# An antibody Fv against a NIPSNAP domain-containing protein

A single loop aspartate, set among helical residues, marks the site where this antibody Fv is modeled on its target, a NIPSNAP domain-containing protein from Pseudomonadota. All structures here are computed, so every effect on binding is a prediction and not a measurement.

Target sequence: MIVEERSYTLRMPYGPQDYLALYEAEGLEVQRAILGRMLGYFHTEVGPLNTMVHLWGYDSFEDRMTRRAALGADPAWQRYLARIRPLIESMSNRLLIPASFSPIR

Starting design: VH: QVQLVQSGAEVKKPGASVKVSCKASGYKFLAGHMHWVRQAPGQGLEWMGRIILVLGTAKYAPRLQDRVTMTRDTSTSTVYMELSSLRSEDTAVYYCARQGSYGMDYWGQGTTVTVSS VL: DVVMTQSPLSLPVTLGQPASISCKSSQSDPYVDLSSFLNWFQQRPGQSPRRLIYEASNRDSGVPDRFSGSGSGTDFTLKISRVEAEDVGVYYCMQSLHIPPTFGQGTRLEIK

Computed backbone of the complex, before any changes:
């Protein structure tokens, strides 16, 4: 399994509660169904503030590419993106390889 | 390049079933969704449903949901639409259409289904 | 369901003259402009539909620049600046913001 960490910094004056209200209403169901393996969904308390952080598991890089492409083609996801995009200032990601002793592997 | 190639024309009697195939090539099959749209002679376009290819799950138009089934075969990159309990009003050209990021971007050539006694 | 209403339903045009087709949505969305999910298709006689315009105003690959789309909210327009003989066919708008995606009734363009 590989892990993708995604980080979104929210545009002021929006905060995590604004993001989560819209995500839970319109994005969560479709994203979880198509991507398949949500490992966690967080926001920062300390450090870089006003930031959403979420983790996803995939069987391979090809699996990640296929599932992300299928998500991008989904009309419900496209509608969600059109609504959430004004709340987001910047985005970044990292692809992570679990260590053999990791409880997530 | 993207291609959607559909199975050939069919003539059916009322009460029978028809299964139309749509073979996709030129892109990652599982990365998209596939719609089915039909057009009765001289009429407009009617959406029948769509299948999420990576999941194999479908959503159907309410008027048809008790008679239509959409499936896929990932090994052949082929989508199927089966319509049961055929009626004369099901006479139409049946199209598969790929869901792109901005709507239905590529269409198959169409499959004529004629329902006659 | 979102109803897409086209006018006119029949459009006879002289070669070289402009043509304009209206498409109106029965609904708007308070947060997302329907234009982002508004498509135009051309169906020539005996052929499958071909996408001309996506996102209300973006021409698809290989579509001549005489075709243009515009609009927002609930009102959309497809324009052909100078009609050519090859433009004969039926034109459909479609919205894909709301499930089910829905088509207009079609506008038949003919050379008079």
């Amino acid at each position: 399994m590989i892990v993708e960490e995604r980080s979104y910094t929210l545009r002021m004056p929006y905060g995590p509660q604004d993001y989560l209200a819209l995500y839970e209403a319109e994005g969560l169901e479709v994203q979880r169904a198509i991507l398949g393996r949500m490992l966690g969904y967080f926001h920062t308390e300390v450090g870089p503030l006003n930031t959403m952080v979420h983790l996803w598991g995939y069987d391979s890089f090809e699996d990640r590419m296929t599932r992300r492409a299928a998500l991008g083609a989904d009309p419900a996801w496209q509608r969600y993106l059109a609504r959430i995009r004004p709340l987001i200032e910047s985005m970044s990601n990292r692809l992570l390889i679990p260590a053999s002793f990791s409880p997530i592997r | 390049q993207v291609q959607l190639v559909q199975s050939g024309a069919e003539v059916k009697k009322p009460g029978a079933s028809v299964k139309v195939s749509c073979k996709a090539s030129g892109y990652k099959f599982l990365a998209g969704h596939m719609h089915w749209v039909r057009q009765a002679p001289g009429q407009g376009l009617e959406w029948m449903g769509r299948i999420i290819l990576v999941l194999g799950t479908a959503k159907y138009a309410p008027r048809l949901q008790d008679r239509v089934t959409m499936t896929r075969d990932t090994s052949t990159s082929t989508v199927y639409m089966e319509l049961s309990s055929l009626r004369s009003e099901d006479t139409a050209v049946y199209y598969c259409a790929r869901q792109g990021s901005y709507g239905m971007d590529y269409w198959g050539q169409g499959t004529t289904v004629t329902v006659s006694s | 369901d979102v109803v897409m209403t086209q006018s006119p339903l029949s459009l006879p045009v002289t070669l070289g003259q402009p043509a304009s087709i209206s498409c109106k949505s029965s609904q708007s969305d308070p947060y997302v402009d329907l234009s982002s999910f508004l498509n135009w298709f051309q169906q020539r006689p005996g052929q499958s539909p071909r996408r001309l315009i996506y996102e209300a105003s973006n021409r698809d690959s290989g579509v001549p620049d005489r075709f243009s789309g515009s609009g927002s909210g609930t009102d959309f327009t497809l324009k052909i600046s100078r009609v050519e003989a090859e433009d004969v066919g039926v034109y459909y708008c479609m919205q894909s913001l709301h499930i089910p995606p829905t088509f207009g009734q079609g506008t038949r363009l003919e050379i008079k």

Binder residues carry the prefix HC (heavy chain) or LC (light chain), and unprefixed residues belong to the target. Numbering is sequential along each chain.

In the starting model, HC H33 hydrogen-bonds to the loop aspartate, D74, and HC A31 makes a backbone hydrogen bond with A70. CDR-H2 covers A33, I34, R67 and A70, while CDR-H3 meets A73, P75 and Q78. The light chain lies along the helix bearing Q78, R79, A82 and R83. Each mutant is made from and compared with the incumbent, the best design so far.

## The rim and the heavy-chain contacts

HC K28T + LC P101V is predicted to leave binding essentially unchanged. HC K28, in CDR-H1, only grazes E62 and T66, and threonine keeps a glancing contact with T66. LC position 101, in CDR-L3, has no consistent partner on the target as either proline or valine. Elsewhere, LC V32 loses its contact with R83. The starting design remains the incumbent.

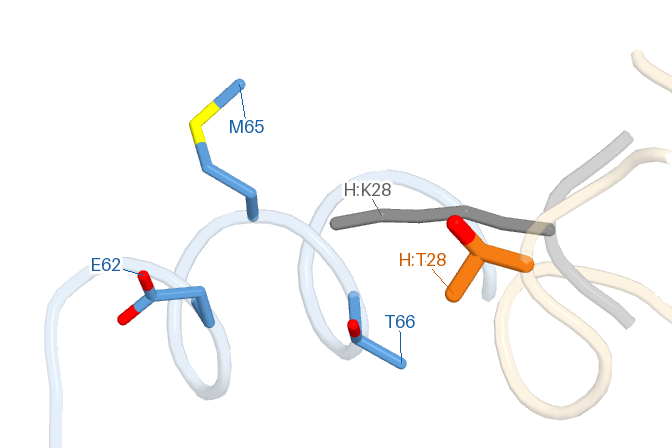
HC K28T beside target E62, M65 and T66, with the old side chain in gray, the new one in orange and target residues in blue. Each close-up shows one of several predicted models, with close polar atoms joined by dashes; some don't hold up in repeat predictions, and the text doesn't count them.

HC H33F + HC L55I is predicted to impair binding severely. In the incumbent, HC H33 rests against A70 and D74, and HC L55 against A33 and I34. The mutant cannot be placed reliably on the target, so its contacts are unknown. Phenylalanine cannot supply the histidine's hydrogen bond to D74, a plausible cause that this pair of replacements does not isolate.

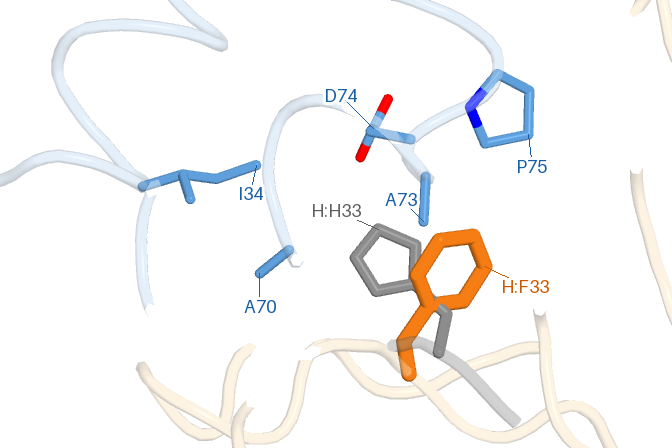
HC H33F with target A70, A73, D74 and their neighbors.

HC L55Y + LC V32W is expected to be a much weaker binder. Both replacements put large aromatic rings where aliphatic side chains meet target helices, HC L55 at A33 and I34, and LC V32 at A82 and R83. No dependable arrangement of the complex emerges. Crowding is a reasonable inference, although it could arise at either position.

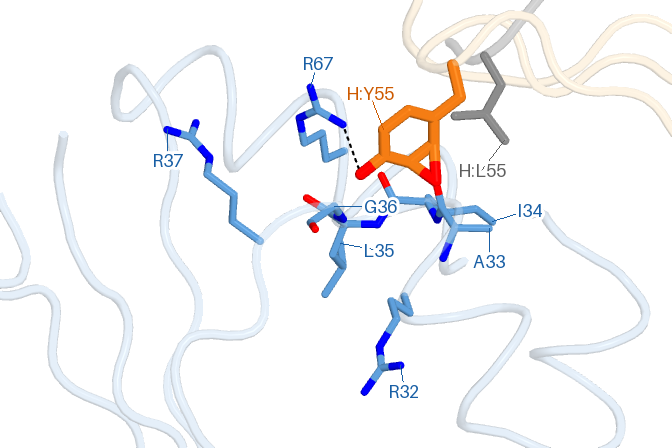
HC L55Y beside target R67 and the stretch from R32 to R37.

## Around R79, D74 and R67

LC L97V gives a predicted loss. This CDR-L3 position lies against R79 both before and after the replacement, and LC D29 even gains a salt bridge to R83. Valine is one carbon shorter than leucine and may cover the aliphatic part of R79 less well, although the contacts alone do not show this.

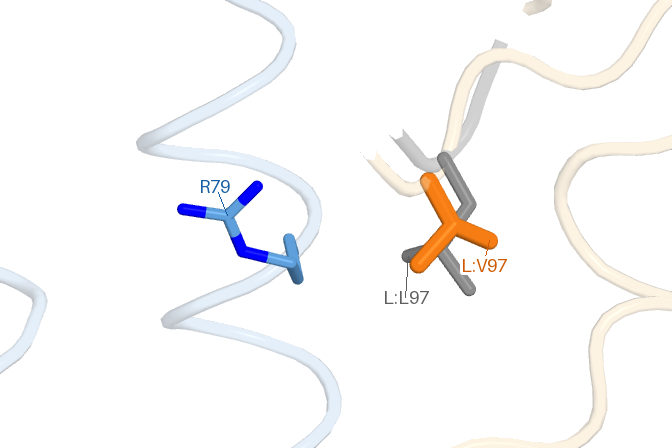
LC L97V next to target R79.

For HC H33K + LC I99G, the predicted loss is large. Lysine could in principle pair with D74, but it lacks the flat ring with which HC H33 combines packing and hydrogen bonding. Glycine removes the LC I99 side chain, which brushes P75, and may loosen CDR-L3. The modeled complex is too uncertain to separate these possibilities.

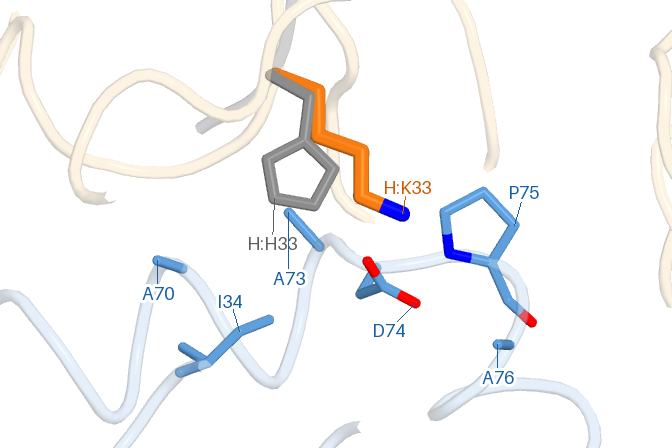
HC H33K, superimposed on the incumbent's pose, with target residues including A70, D74 and P75.

LC L97I is expected to bind about as well as the incumbent and is not retained. Isoleucine sits against R79 just as leucine does. Because it branches like valine yet has the volume of leucine, the comparison suggests that size matters more than branching here.

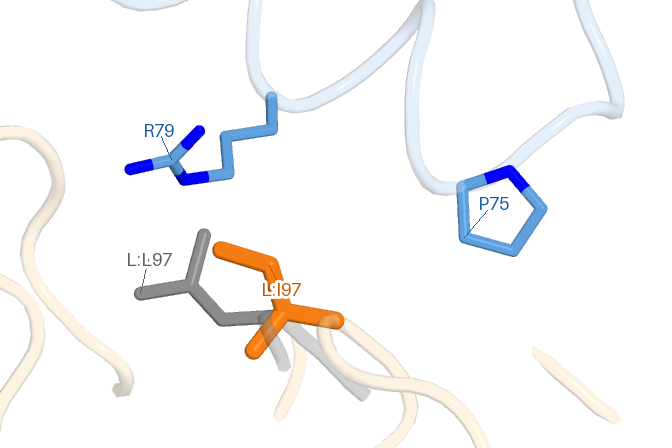
LC L97I with target P75 and R79.

HC V54E, made alone, is predicted to impair binding greatly. The valine in CDR-H2 nestles against R67 and A70, whereas the glutamate mutant has no trustworthy placement. A nearby arginine might seem to invite an acid, but the valine probably uses its hydrocarbon stem, together with the methyl group of A70. Burying a carboxylate against that surface would be costly.

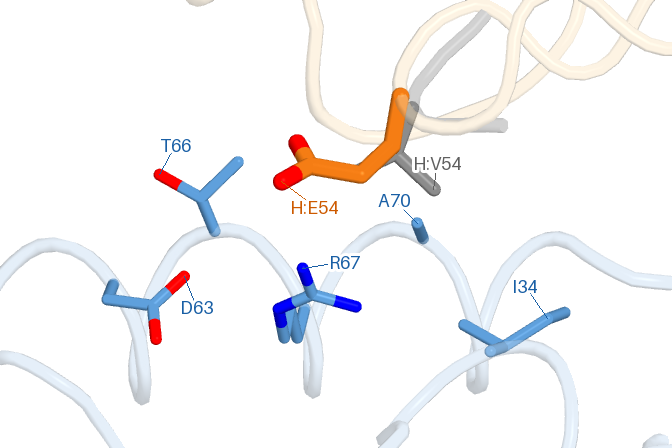
HC V54E, superimposed on the incumbent's pose, with target I34, D63, T66, R67 and A70.

## CDR-H3 and the R79 helix

A large predicted loss follows HC L30Y + HC Q99Y. HC L30 lies at the edge of the site near T66 and A70, while HC Q99 presses against A73 and P75, on either side of the aspartate. A tyrosine may be too bulky for that central position. The mutant's contacts cannot be assigned with confidence, however, and either replacement could be responsible.

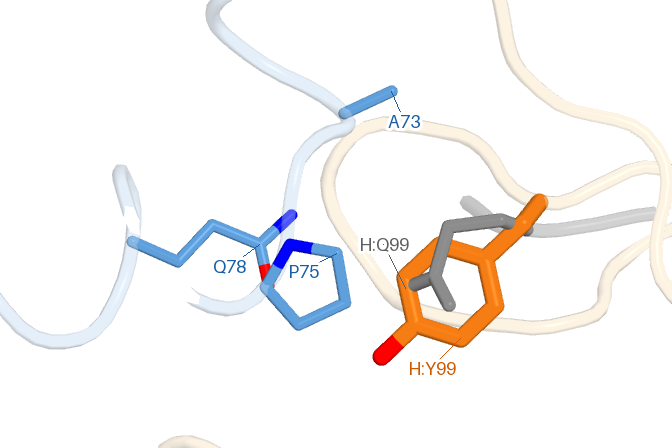
HC Q99Y facing target A73, P75 and Q78.

LC D29G + LC L97T is expected to be a far weaker binder. The pair alters two partners of R79 at once: glycine removes the carboxylate with which LC D29 forms a salt bridge, and threonine makes LC position 97 shorter and more polar. The model finds no convincing fit, consistent with R79 needing charge pairing, nonpolar cover or both.

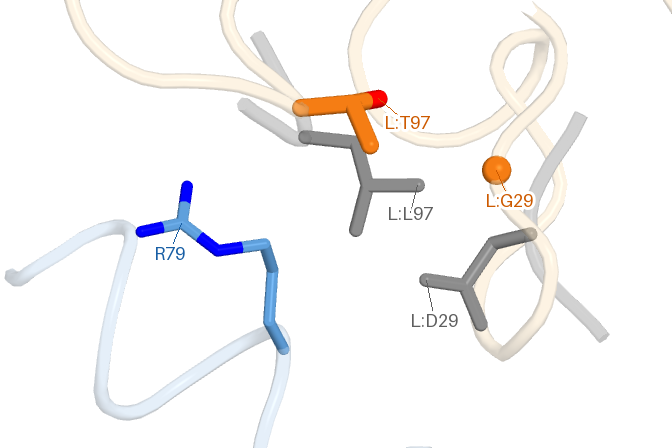
LC D29G + LC L97T around target R79.

HC K28V + HC G100L is predicted to impair binding sharply. Both original residues make only marginal contact, HC K28 with E62 and T66, and HC G100 with A73 and Q78. The mutant's position on the target is unresolved, so contacts explain little. One possibility is that CDR-H3 needs the small size or backbone freedom of glycine.

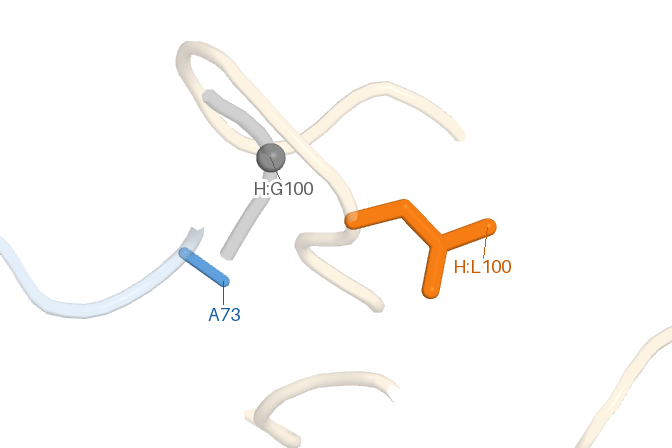
HC G100L next to target A73.

LC L97M is predicted to improve binding and becomes the incumbent. Its partner is still R79, and no new contact appears. The longer, flexible methionine may follow the arginine side chain more closely. That reading fits the series at this position, where valine is unfavorable, isoleucine is neutral and threonine belongs to a strongly unfavorable pair.

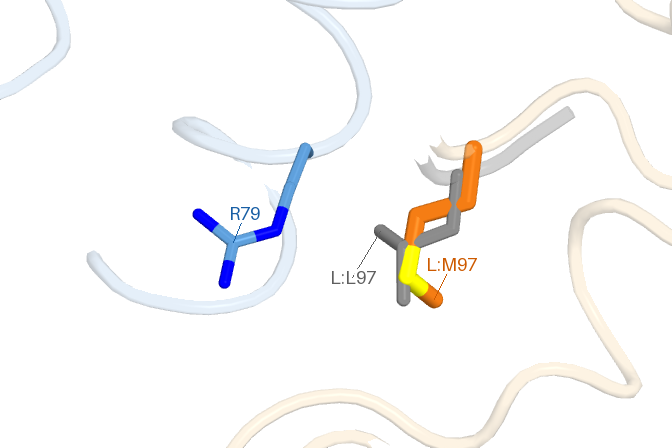
LC L97M alongside target R79.

## The heavy-chain loops

HC K28T + HC L55I brings a predicted gain, and both replacements are carried forward with LC L97M. Threonine gives up a salt bridge that HC K28 makes with E62 in the LC L97M model, and only skims T66. HC I55 keeps the contact with A33, while I34 is taken up by HC I52.

HC K28T was part of a neutral pair earlier, so repacking of CDR-H2 is an attractive explanation, though neither replacement is tested alone. The result also points toward HC H33F as the likelier source of the loss in HC H33F + HC L55I.

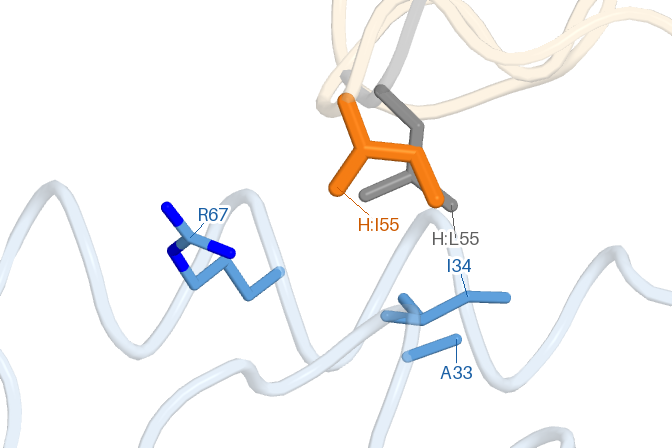
HC L55I with target A33, I34 and R67.

HC G32F + HC S101Q is expected to be a stronger binder and takes over as the incumbent. HC G32 lightly contacts A70 and A73, but the phenylalanine has no persistent target partner. HC Q101 preserves the backbone hydrogen bond that serine makes to Q78. HC H33 also regains a contact with A70 that it had in the starting model. These contacts do not clearly account for the gain. Better support of the loops is possible, and neither replacement can be credited separately.

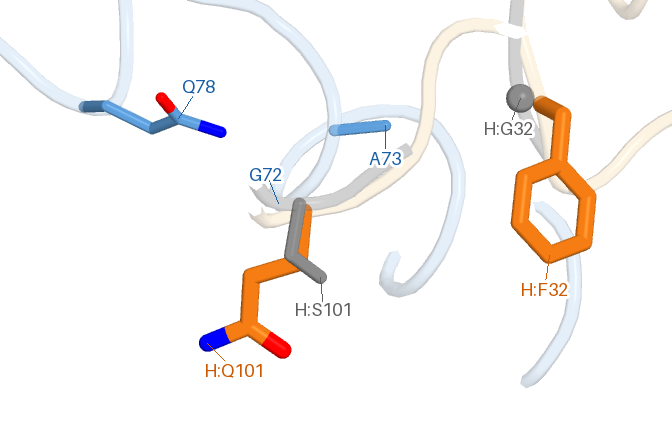
HC G32F + HC S101Q near target G72, A73 and Q78.

## CDR-L1 and the target arginines

With LC D29K + LC Y31E, the Fv is expected to be a weaker binder. The salt bridge from LC D29 to R79 and the packing of LC Y31 against R83 both disappear, and neither new residue engages the target steadily. LC V32 also loses R79, A82 and R83, although LC M97 gains a backbone hydrogen bond to R79. Placing a lysine near two arginines while removing an aromatic ring may release this part of CDR-L1 from the helix.

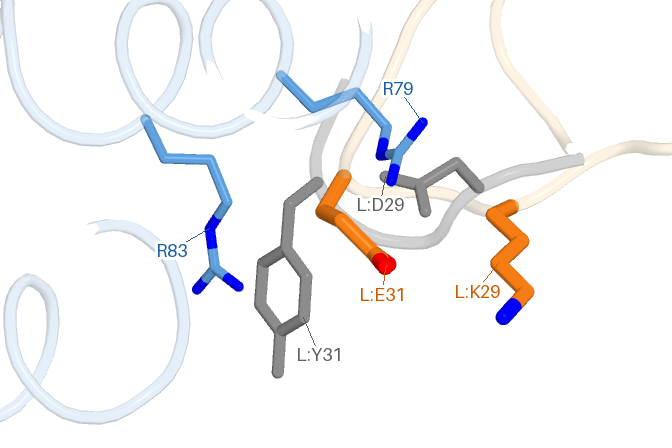
LC D29K + LC Y31E opposite target R79 and R83.

HC Q99A + LC Y31D also yields a predicted loss. In the incumbent, HC Q99 hydrogen-bonds to the backbone of A73 and lies against P75, whereas alanine scarcely reaches A73. LC D31 does not keep the tyrosine's contact with R83, so neither acid tried here pairs with that arginine.

The changes spread beyond the replaced residues. HC H33 trades its D74 hydrogen bond and A70 packing for a hydrogen bond to the A70 backbone and contact with A73. HC R50 forms a salt bridge with D74, and LC D29 loses its own with R79. The new contacts apparently do not compensate for the old.

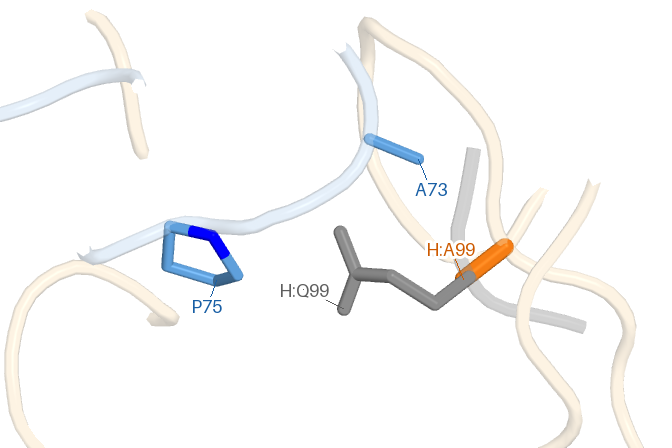
HC Q99A beside target A73 and P75.

HC L30I + LC F37P is predicted to impair binding severely. The ring of LC F37 spans P75, Q78 and R79, and proline holds none of them. HC I30 settles against T66, LC D29 gains a salt bridge to R83 and LC H98 a hydrogen bond to R79, while HC V54 loses R67. Removal of the broad aromatic contact, perhaps with backbone strain from proline, is the likelier cause, though it is not isolated.

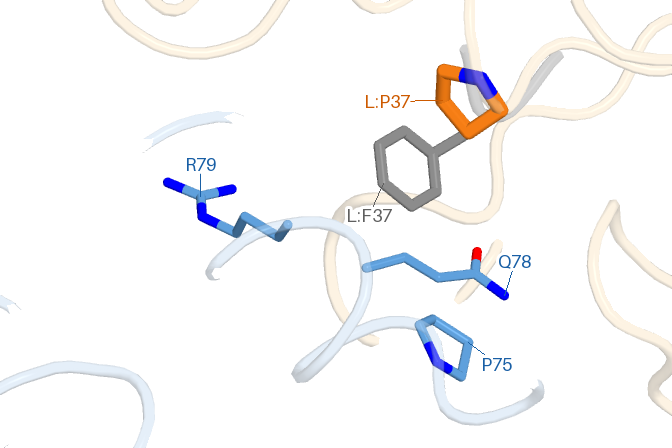
LC F37P with target P75, Q78 and R79.

## CDR-H1 from D74 to T66

HC H33V produces a large predicted loss on its own. Valine contacts A73 in place of A70 and D74, and its side chain cannot hydrogen-bond to the aspartate. HC V54 loses R67 and LC V32 loses R79, while HC I55 picks up I34 and LC F37 picks up A82. Together with the phenylalanine and lysine mutants, this suggests that the position needs histidine's combination of a compact ring and a hydrogen-bond donor.

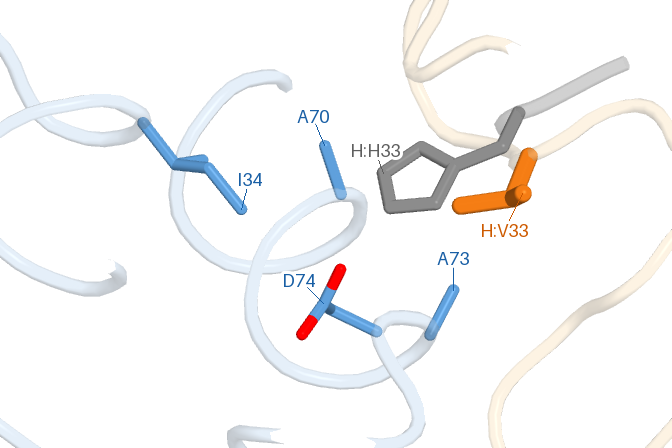
HC H33V among target I34, A70, A73 and D74.

HC L30Q makes no appreciable difference to predicted binding, and the incumbent stands. Glutamine, like leucine, makes only fleeting contact with T66 and A70. Tolerance of both a polar and a nonpolar side chain fits a partly exposed position on the rim.

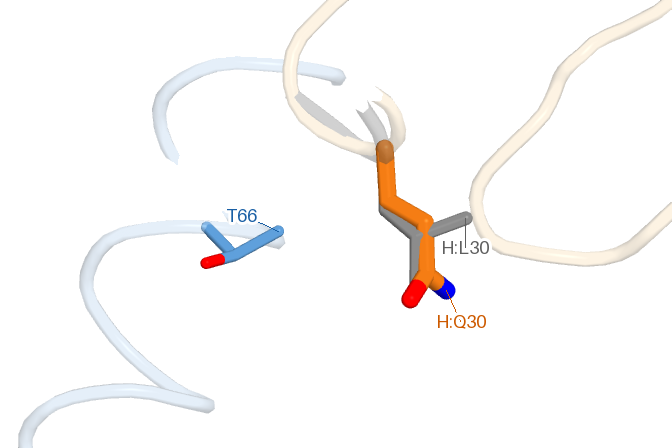
HC L30Q near target T66.

## The interface as a whole

The best design carries HC K28T + HC G32F + HC L55I + HC S101Q + LC L97M. It is expected to be a much stronger binder than the starting Fv, and its interface is modeled with confidence.

Final design: VH: QVQLVQSGAEVKKPGASVKVSCKASGYTFLAFHMHWVRQAPGQGLEWMGRIILVIGTAKYAPRLQDRVTMTRDTSTSTVYMELSSLRSEDTAVYYCARQGQYGMDYWGQGTTVTVSS VL: DVVMTQSPLSLPVTLGQPASISCKSSQSDPYVDLSSFLNWFQQRPGQSPRRLIYEASNRDSGVPDRFSGSGSGTDFTLKISRVEAEDVGVYYCMQSMHIPPTFGQGTRLEIK

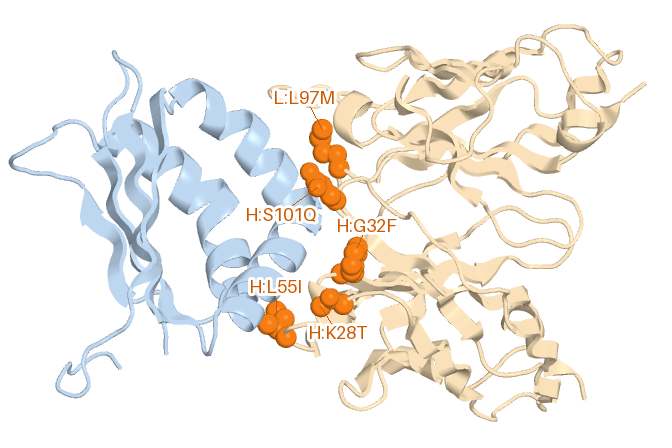
The whole final complex, with the target in pale blue, the binder in pale orange and side chains that differ from the start as orange spheres.

At the center of the site, the predictions favor histidine at HC position 33, bonded to D74 and resting on A70. Around it, HC A31, HC Q99 and HC Q101 make hydrogen bonds involving backbone atoms with A70, A73 and Q78, respectively. In CDR-H2 they favor modest aliphatic side chains, with HC I52 on I34, HC V54 on R67 and A70, and HC I55 on A33.

Along the arginine-bearing helix, the predictions favor one acid amid nonpolar and aromatic surface. LC D29 pairs with R79, the long, flexible LC M97 lies along it, and LC Y31, LC V32 and LC F37 cover the face from P75 to R83.

Single replacements argue against valine at HC 33, glutamate at HC 54 and shortening LC 97 to valine. Paired replacements argue, less specifically, against resizing HC Q99, enlarging HC G100, putting large rings at HC 55 and LC 32, and giving up LC D29, LC Y31 or LC F37. Acids introduced near R67 or R83 never accompany a predicted gain, so the models favor preserving the packing against these arginines over adding opposite charge.